# A minibinder against an alphaproteobacterial glutathione S-transferase

The starting design is an 89-residue helical minibinder that lays its second and third helices, and the loop joining them, against a glutathione S-transferase from Alphaproteobacteria. Every structure and binding effect described here is computed, not measured.

Target sequence: MIYKVLTADQLAEVERGGLMQAPVDIADGYVHFSTSKQVQETLSTWFWDQTGCVLVSVSSNDFGPDLKWEVSRGGDFFPHVYAEVREYHISSIWPLDEFDADGSPLAPEFVLRQPEPTSKPERKA

Starting design: SSELEKLVDKRIGRKVDEIKDFMQTPGGPVNFVLMGVENLMSKIESKIEALENSEEKDEVRDKAIAELYAYLRELRIYKEALEAAAALQ

From helix 2, the binder's Arg11 and Lys15 lie against the target's Trp48, and its Phe22 reaches target Thr45, Trp46 and Arg73. Binder Arg11 and Arg14 form salt bridges with target Asp49 and Asp102, respectively. From helix 3, Asn31 hydrogen-bonds to the target's Asp28, Phe32, Val33 and Met35 gather around its Trp46, and Leu40 and Lys43 meet its Trp48.

All mutations are in the binder. Each variant is built on the working design, the best so far, and replaces it only if predicted to bind better.

## The polar rim and the connecting loop

Predicted affinity following Lys15Ser turns out much lower. In helix 2, the lysine lies along the target's Trp48 and hydrogen-bonds to the backbone of target Ser44. Serine is probably too short to do the same in this setting, and the variant has no reliable docked position.

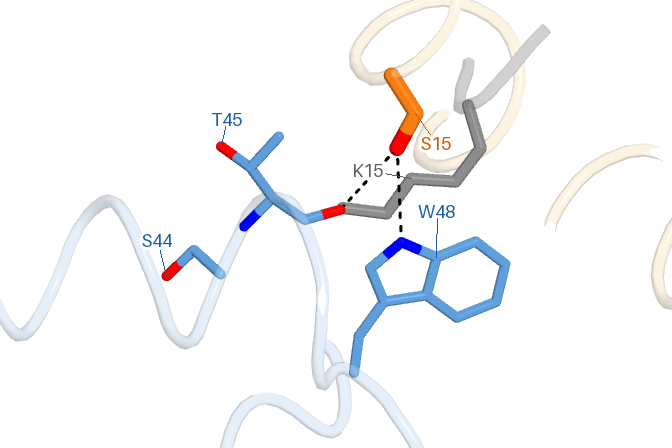
Lys15Ser beside target Ser44, Thr45 and Trp48, with the old side chain gray, the new one orange and target residues blue, as in all the close-ups. Dashes in these pictures mark polar contacts in a single prediction; the text goes by what most predictions agree on, which may be fewer bonds.

Taken alone, the Asn31Glu variant is predicted to bind far less tightly than the working design. The asparagine rests on target Ala27 and Asp28 and hydrogen-bonds to the latter. No convincing complex emerges with glutamate, which presumably sets a negative charge against that aspartate.

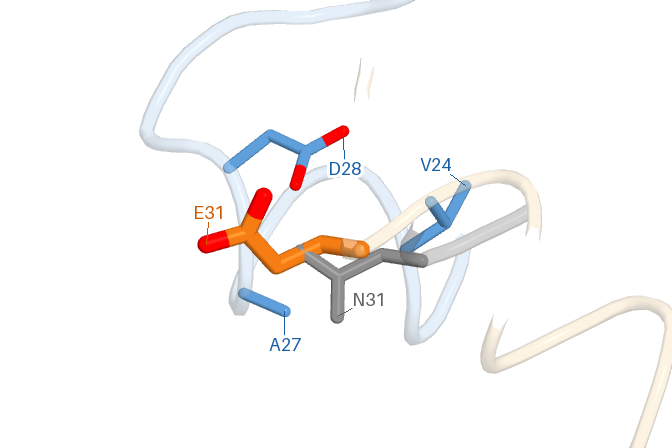
Asn31Glu with target Val24, Ala27 and Asp28.

With Lys43Tyr, the binder's computed affinity falls. This helix 3 lysine both leans on the target's Trp48 and donates a hydrogen bond to its backbone. A rigid phenol may be unable to combine those roles, though the variant's placement is too uncertain to tell.

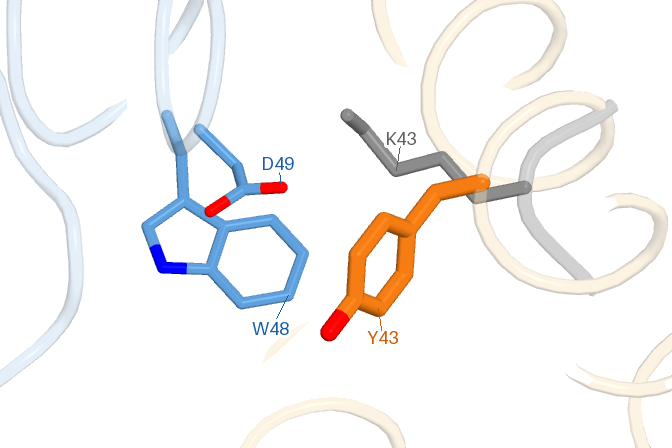
Lys43Tyr near target Trp48 and Asp49.

Modelled affinity after Gly27Thr comes out lower, and the docking becomes uncertain. The glycine, in the loop between helices 2 and 3, has no consistent contact with the target, so lost contacts do not explain this. The loop may need a backbone conformation that a branched residue resists.

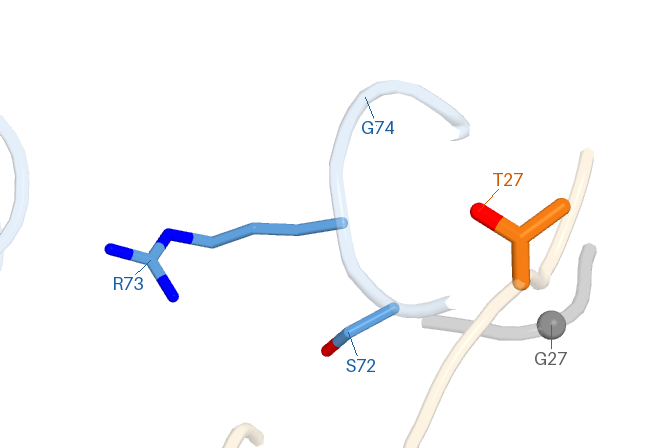
Gly27Thr near target Ser72, Arg73 and Gly74.

On its own, Asn31His is expected to bind much more weakly than the working design, and it yields no trustworthy pose. Histidine can donate a hydrogen bond and brings no negative charge, so the site by target Ala27 and Asp28 seems to demand asparagine's size and geometry as well.

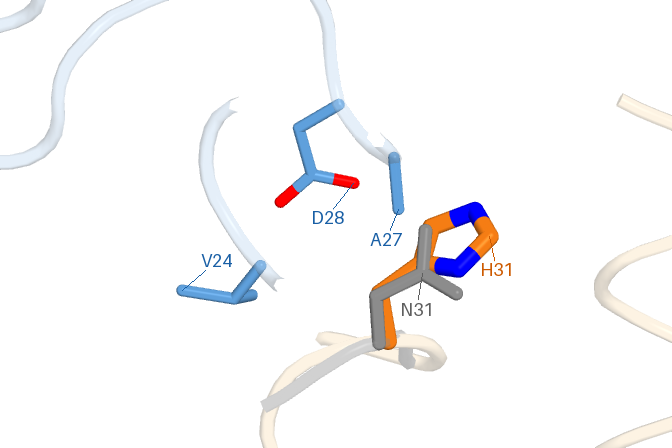
Asn31His, overlaid on the earlier design's pose, with target Val24, Ala27 and Asp28.

## The site between Val24, His32 and Trp46

When Phe32Tyr is introduced, predicted affinity holds about steady. Both rings sit against the target's Val24, His32 and Trp46. The added hydroxyl appears to be accommodated without finding a partner, and phenylalanine stays.

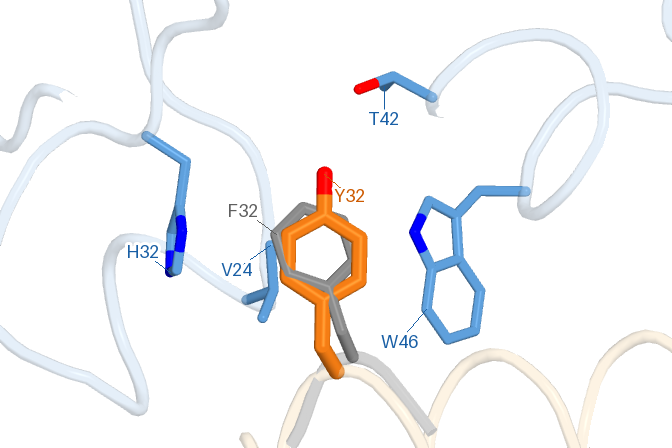
Phe32Tyr among target Val24, His32, Thr42 and Trp46.

Computed affinity following Phe32Trp turns out higher. The indole keeps the phenylalanine's neighbours, extends to the target's Phe47 and hydrogen-bonds to the target's His32. A broader ring with an NH donor plausibly fills this partly polar site better than either smaller aromatic. Trp32 enters the working design.

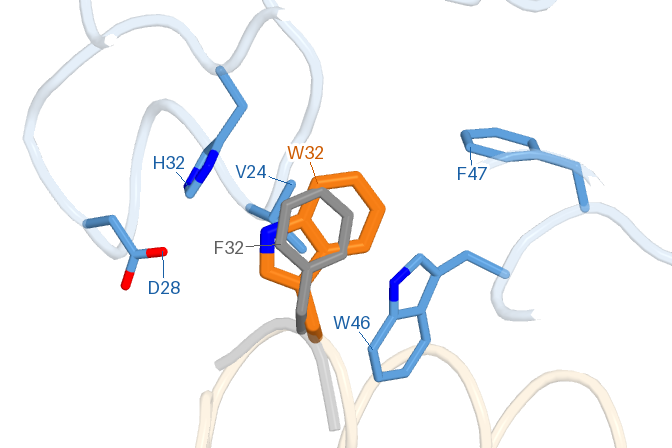
Phe32Trp among target Val24, Asp28, His32, Trp46 and Phe47.

## Around the target's Trp48 and Asp28

The Lys15Met variant is predicted to bind far less tightly than the working design and cannot be placed with confidence. Methionine offers a long flexible chain for the target's Trp48, but no amine for the backbone of target Ser44. Nonpolar length alone seems a poor substitute here.

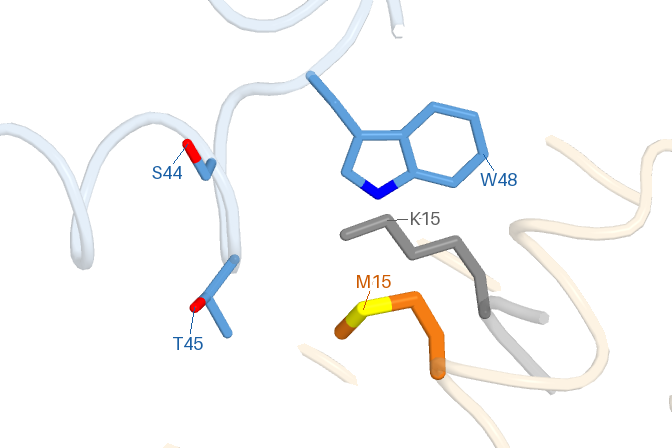
Lys15Met beside target Ser44, Thr45 and Trp48.

With Lys15Ser+Pro29Ser, modelled affinity rises, and both mutations are carried forward. Ser15 touches the target's Trp48 and hydrogen-bonds to it. In the loop, Ser29 gives up the proline's contacts with target Trp46 and Arg73 for a hydrogen bond to target Asp28. The binder's Arg11 now bonds to the target's Ser44 backbone, as Lys15 did, and leaves its salt bridge with Asp49. Binder Trp32 loses both its hydrogen bond to target His32 and its contact with Phe47.

Lys15Ser alone was strongly unfavorable in the starting design, so its effect evidently depends on context, perhaps on Arg11 taking over the backbone bond. Pro29Ser is not tested alone and Trp32 is also present now, so neither serine can be given the credit.

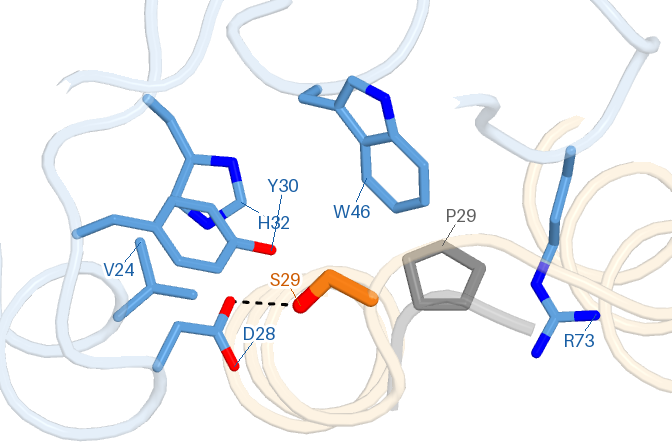
Pro29Ser with target Asp28, Trp46, Arg73 and their neighbours.

Predicted affinity after Lys43Met is much lower. Methionine still lies on the target's Trp48 but cannot hydrogen-bond to its backbone. In helix 2, Ser15 slips off that tryptophan, Arg11 returns from target Ser44 to Asp49, and Glu18 meets target Thr45 while approaching the like-charged Glu41. Together with the tyrosine result, this suggests that the lysine's amine helps hold this end of the interface in register.

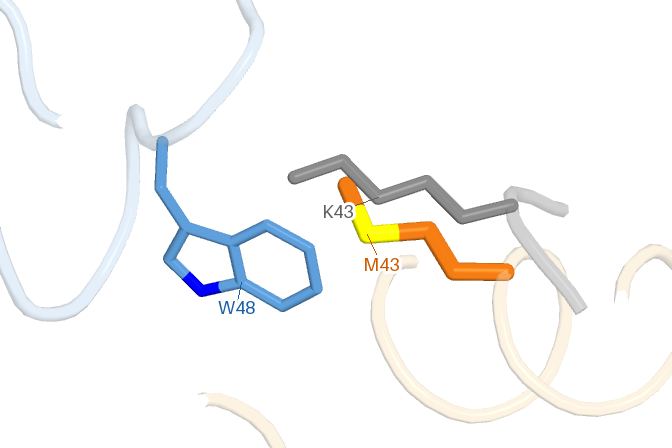
Lys43Met against target Trp48.

The Asn31Lys+Lys43Trp variant is expected to bind far more weakly than the working design, with no dependable pose. Lysine might seem a natural partner for the target's Asp28, but it is much longer than the asparagine that fits there, and tryptophan removes the amine that bonds to the target's Trp48 backbone. Either mutation, or both, could be responsible.

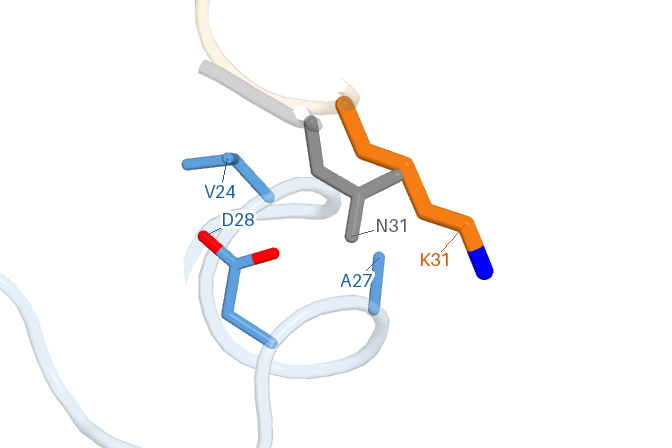
Asn31Lys with target Val24, Ala27 and Asp28.

## Facing Thr45, Trp46 and Arg73

Phe22Leu makes computed affinity fall sharply. The helix 2 phenylalanine spans target Thr45, Trp46 and Arg73, and in the working design its backbone also hydrogen-bonds to that arginine. Leucine still touches Trp46 and Arg73 but loses Thr45 and the hydrogen bond. The whole binder shifts, with Arg11, Ser15 and Glu18 rearranging as they did for Lys43Met. A flat ring seems to be needed to bridge the site.

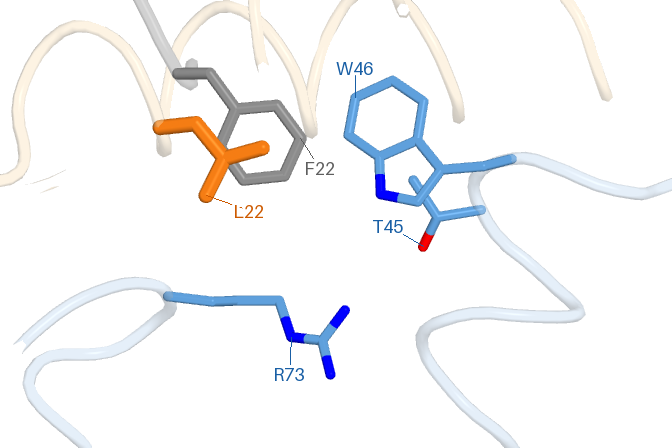
Phe22Leu against target Thr45, Trp46 and Arg73.

Modelled affinity following Phe22Tyr turns out lower, though the drop is smaller than with leucine. Tyrosine keeps only the contact with the target's Arg73, without the backbone hydrogen bond. Again the binder's Ser15 leaves target Trp48 and its Arg11 switches to Asp49. The hydroxyl probably keeps the ring from settling against Thr45 and Trp46.

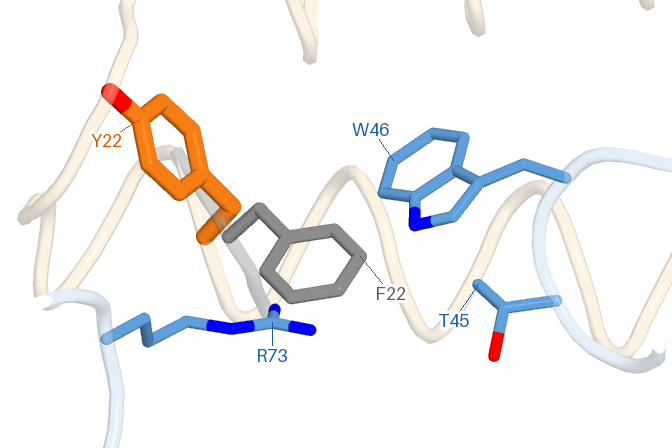
Phe22Tyr against target Thr45, Trp46 and Arg73.

Taken alone, Phe22His is predicted to bind much less tightly than the working design. The smaller, more polar ring reaches target Trp46 and Arg73 but misses Thr45 and loses the backbone bond, so aromaticity alone seems insufficient. All three replacements at this position restore the salt bridge from binder Arg11 to target Asp49 and move binder Asp9 away from that same acid. These apparent electrostatic gains do not rescue any of them.

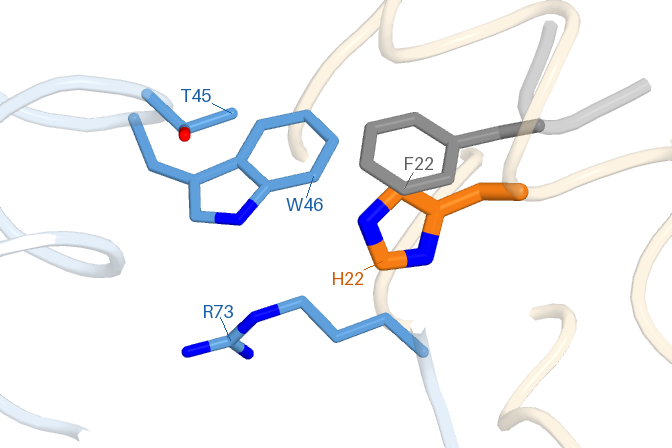
Phe22His against target Thr45, Trp46 and Arg73.

With Gly28Ser, expected affinity falls steeply. Glycine and serine alike only graze target Val71, Ser72 and Arg73, so the local contacts offer no explanation. Farther away, binder Ile19 gains contact with target Trp46, while Arg11 loses its bond to target Ser44 and Ser15 leaves target Trp48. A change in the loop's conformation may be passed along helix 2.

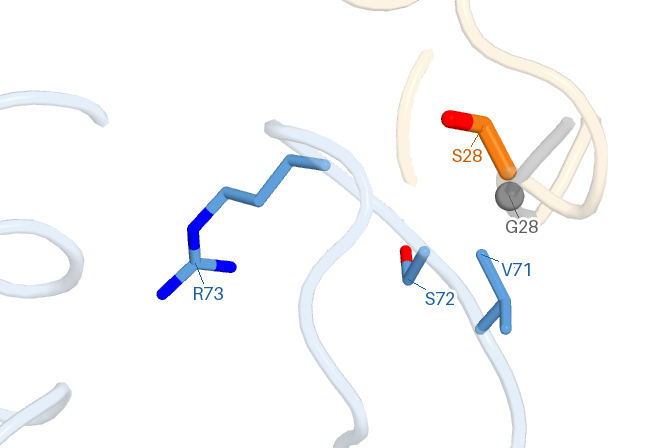
Gly28Ser near target Val71, Ser72 and Arg73.

## The flanks by Asp102, Trp48 and Asp28

Predicted affinity after Arg11Tyr is far lower, and no credible docking is found. In the working design this helix 2 arginine lies across the target's Trp48 and hydrogen-bonds to its Ser44 backbone. Tyrosine could in principle stack on a tryptophan, but it likely lacks the flexible reach and charged donor group to do both jobs.

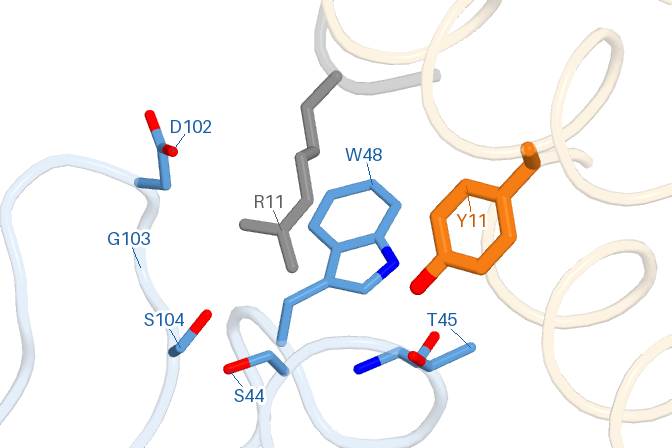
Arg11Tyr, overlaid on the earlier design's pose, with target Ser44, Trp48, Asp102 and their neighbours.

The Arg14Lys variant is predicted to bind more tightly than the working design, and takes its place. The helix 2 arginine forms a salt bridge with the target's Asp102, whereas lysine keeps the charge but hardly reaches that residue. The contacts do not account for the gain, although they suggest that this salt bridge is dispensable.

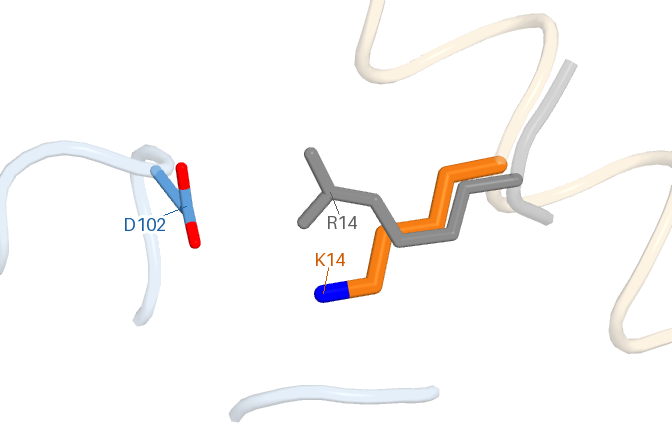
Arg14Lys near target Asp102.

With Ser29Asn+Leu40Glu, computed affinity falls a long way and the pose is no longer well defined. Asparagine alters the reach of the loop residue that hydrogen-bonds to the target's Asp28. Glutamate puts a charge where a helix 3 leucine covers the target's Trp48, close in sequence to the acidic Asp49. Both changes could be costly, and this variant cannot separate them.

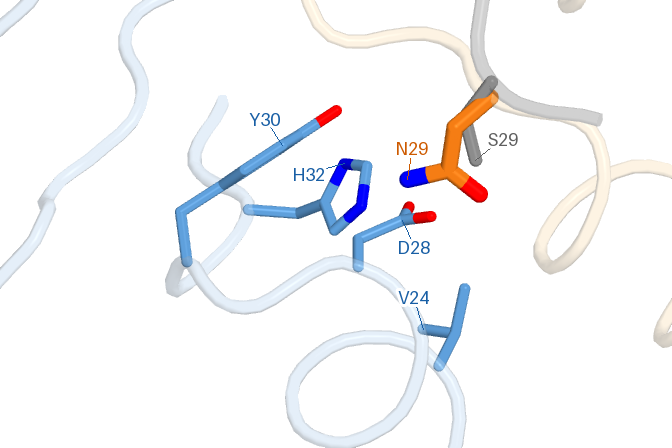
Ser29Asn, overlaid on the earlier design's pose, with target Val24, Asp28, Tyr30 and His32.

## What the target asks of a binder

The best design overall carries Arg14Lys+Lys15Ser+Pro29Ser+Phe32Trp. It is predicted to bind far better than the starting design, with a confidently modelled interface.

Final design: SSELEKLVDKRIGKSVDEIKDFMQTPGGSVNWVLMGVENLMSKIESKIEALENSEEKDEVRDKAIAELYAYLRELRIYKEALEAAAALQ

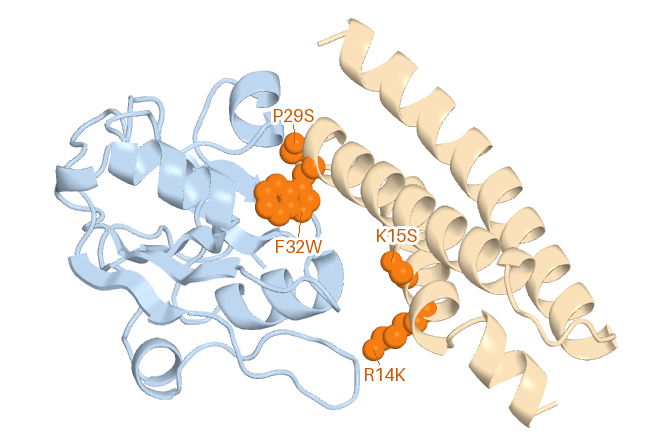
The whole final complex, with the target pale blue, the binder pale orange and the side chains that differ from the start as orange spheres.

The predictions favor a binder that covers the target's Trp46 and Trp48 with nonpolar surface and fixes its position with hydrogen bonds. Around Trp46, they prefer phenylalanine at binder position 22 over leucine, tyrosine or histidine, and tryptophan at 32 over the smaller aromatics, with Val33 alongside. The advantage of Trp32 may lie in its size, since its hydrogen bond to target His32 is absent from the final model.

At the target's Trp48, they favor long cationic side chains, Arg11 and Lys43, that lie against the ring and bond to target backbone. Leu40 adds nonpolar cover. Ser15 suits this face in the company of Ser29 and Trp32, but was unfavorable alone in the starting design.

The target's Asp28 is best met by small neutral donors, Asn31 and Ser29. The loop is best left with glycine at 27 and 28; in the final model, the backbones of binder Phe22, Thr25 and Gly27 hydrogen-bond to target Arg73.

The predictions argue against larger or charged residues at binder position 31, aromatics in place of Arg11 or Lys43, and methionine where a hydrogen-bond donor is needed. They also give little reason to chase salt bridges, since the best design does without those to target Asp49 and Asp102.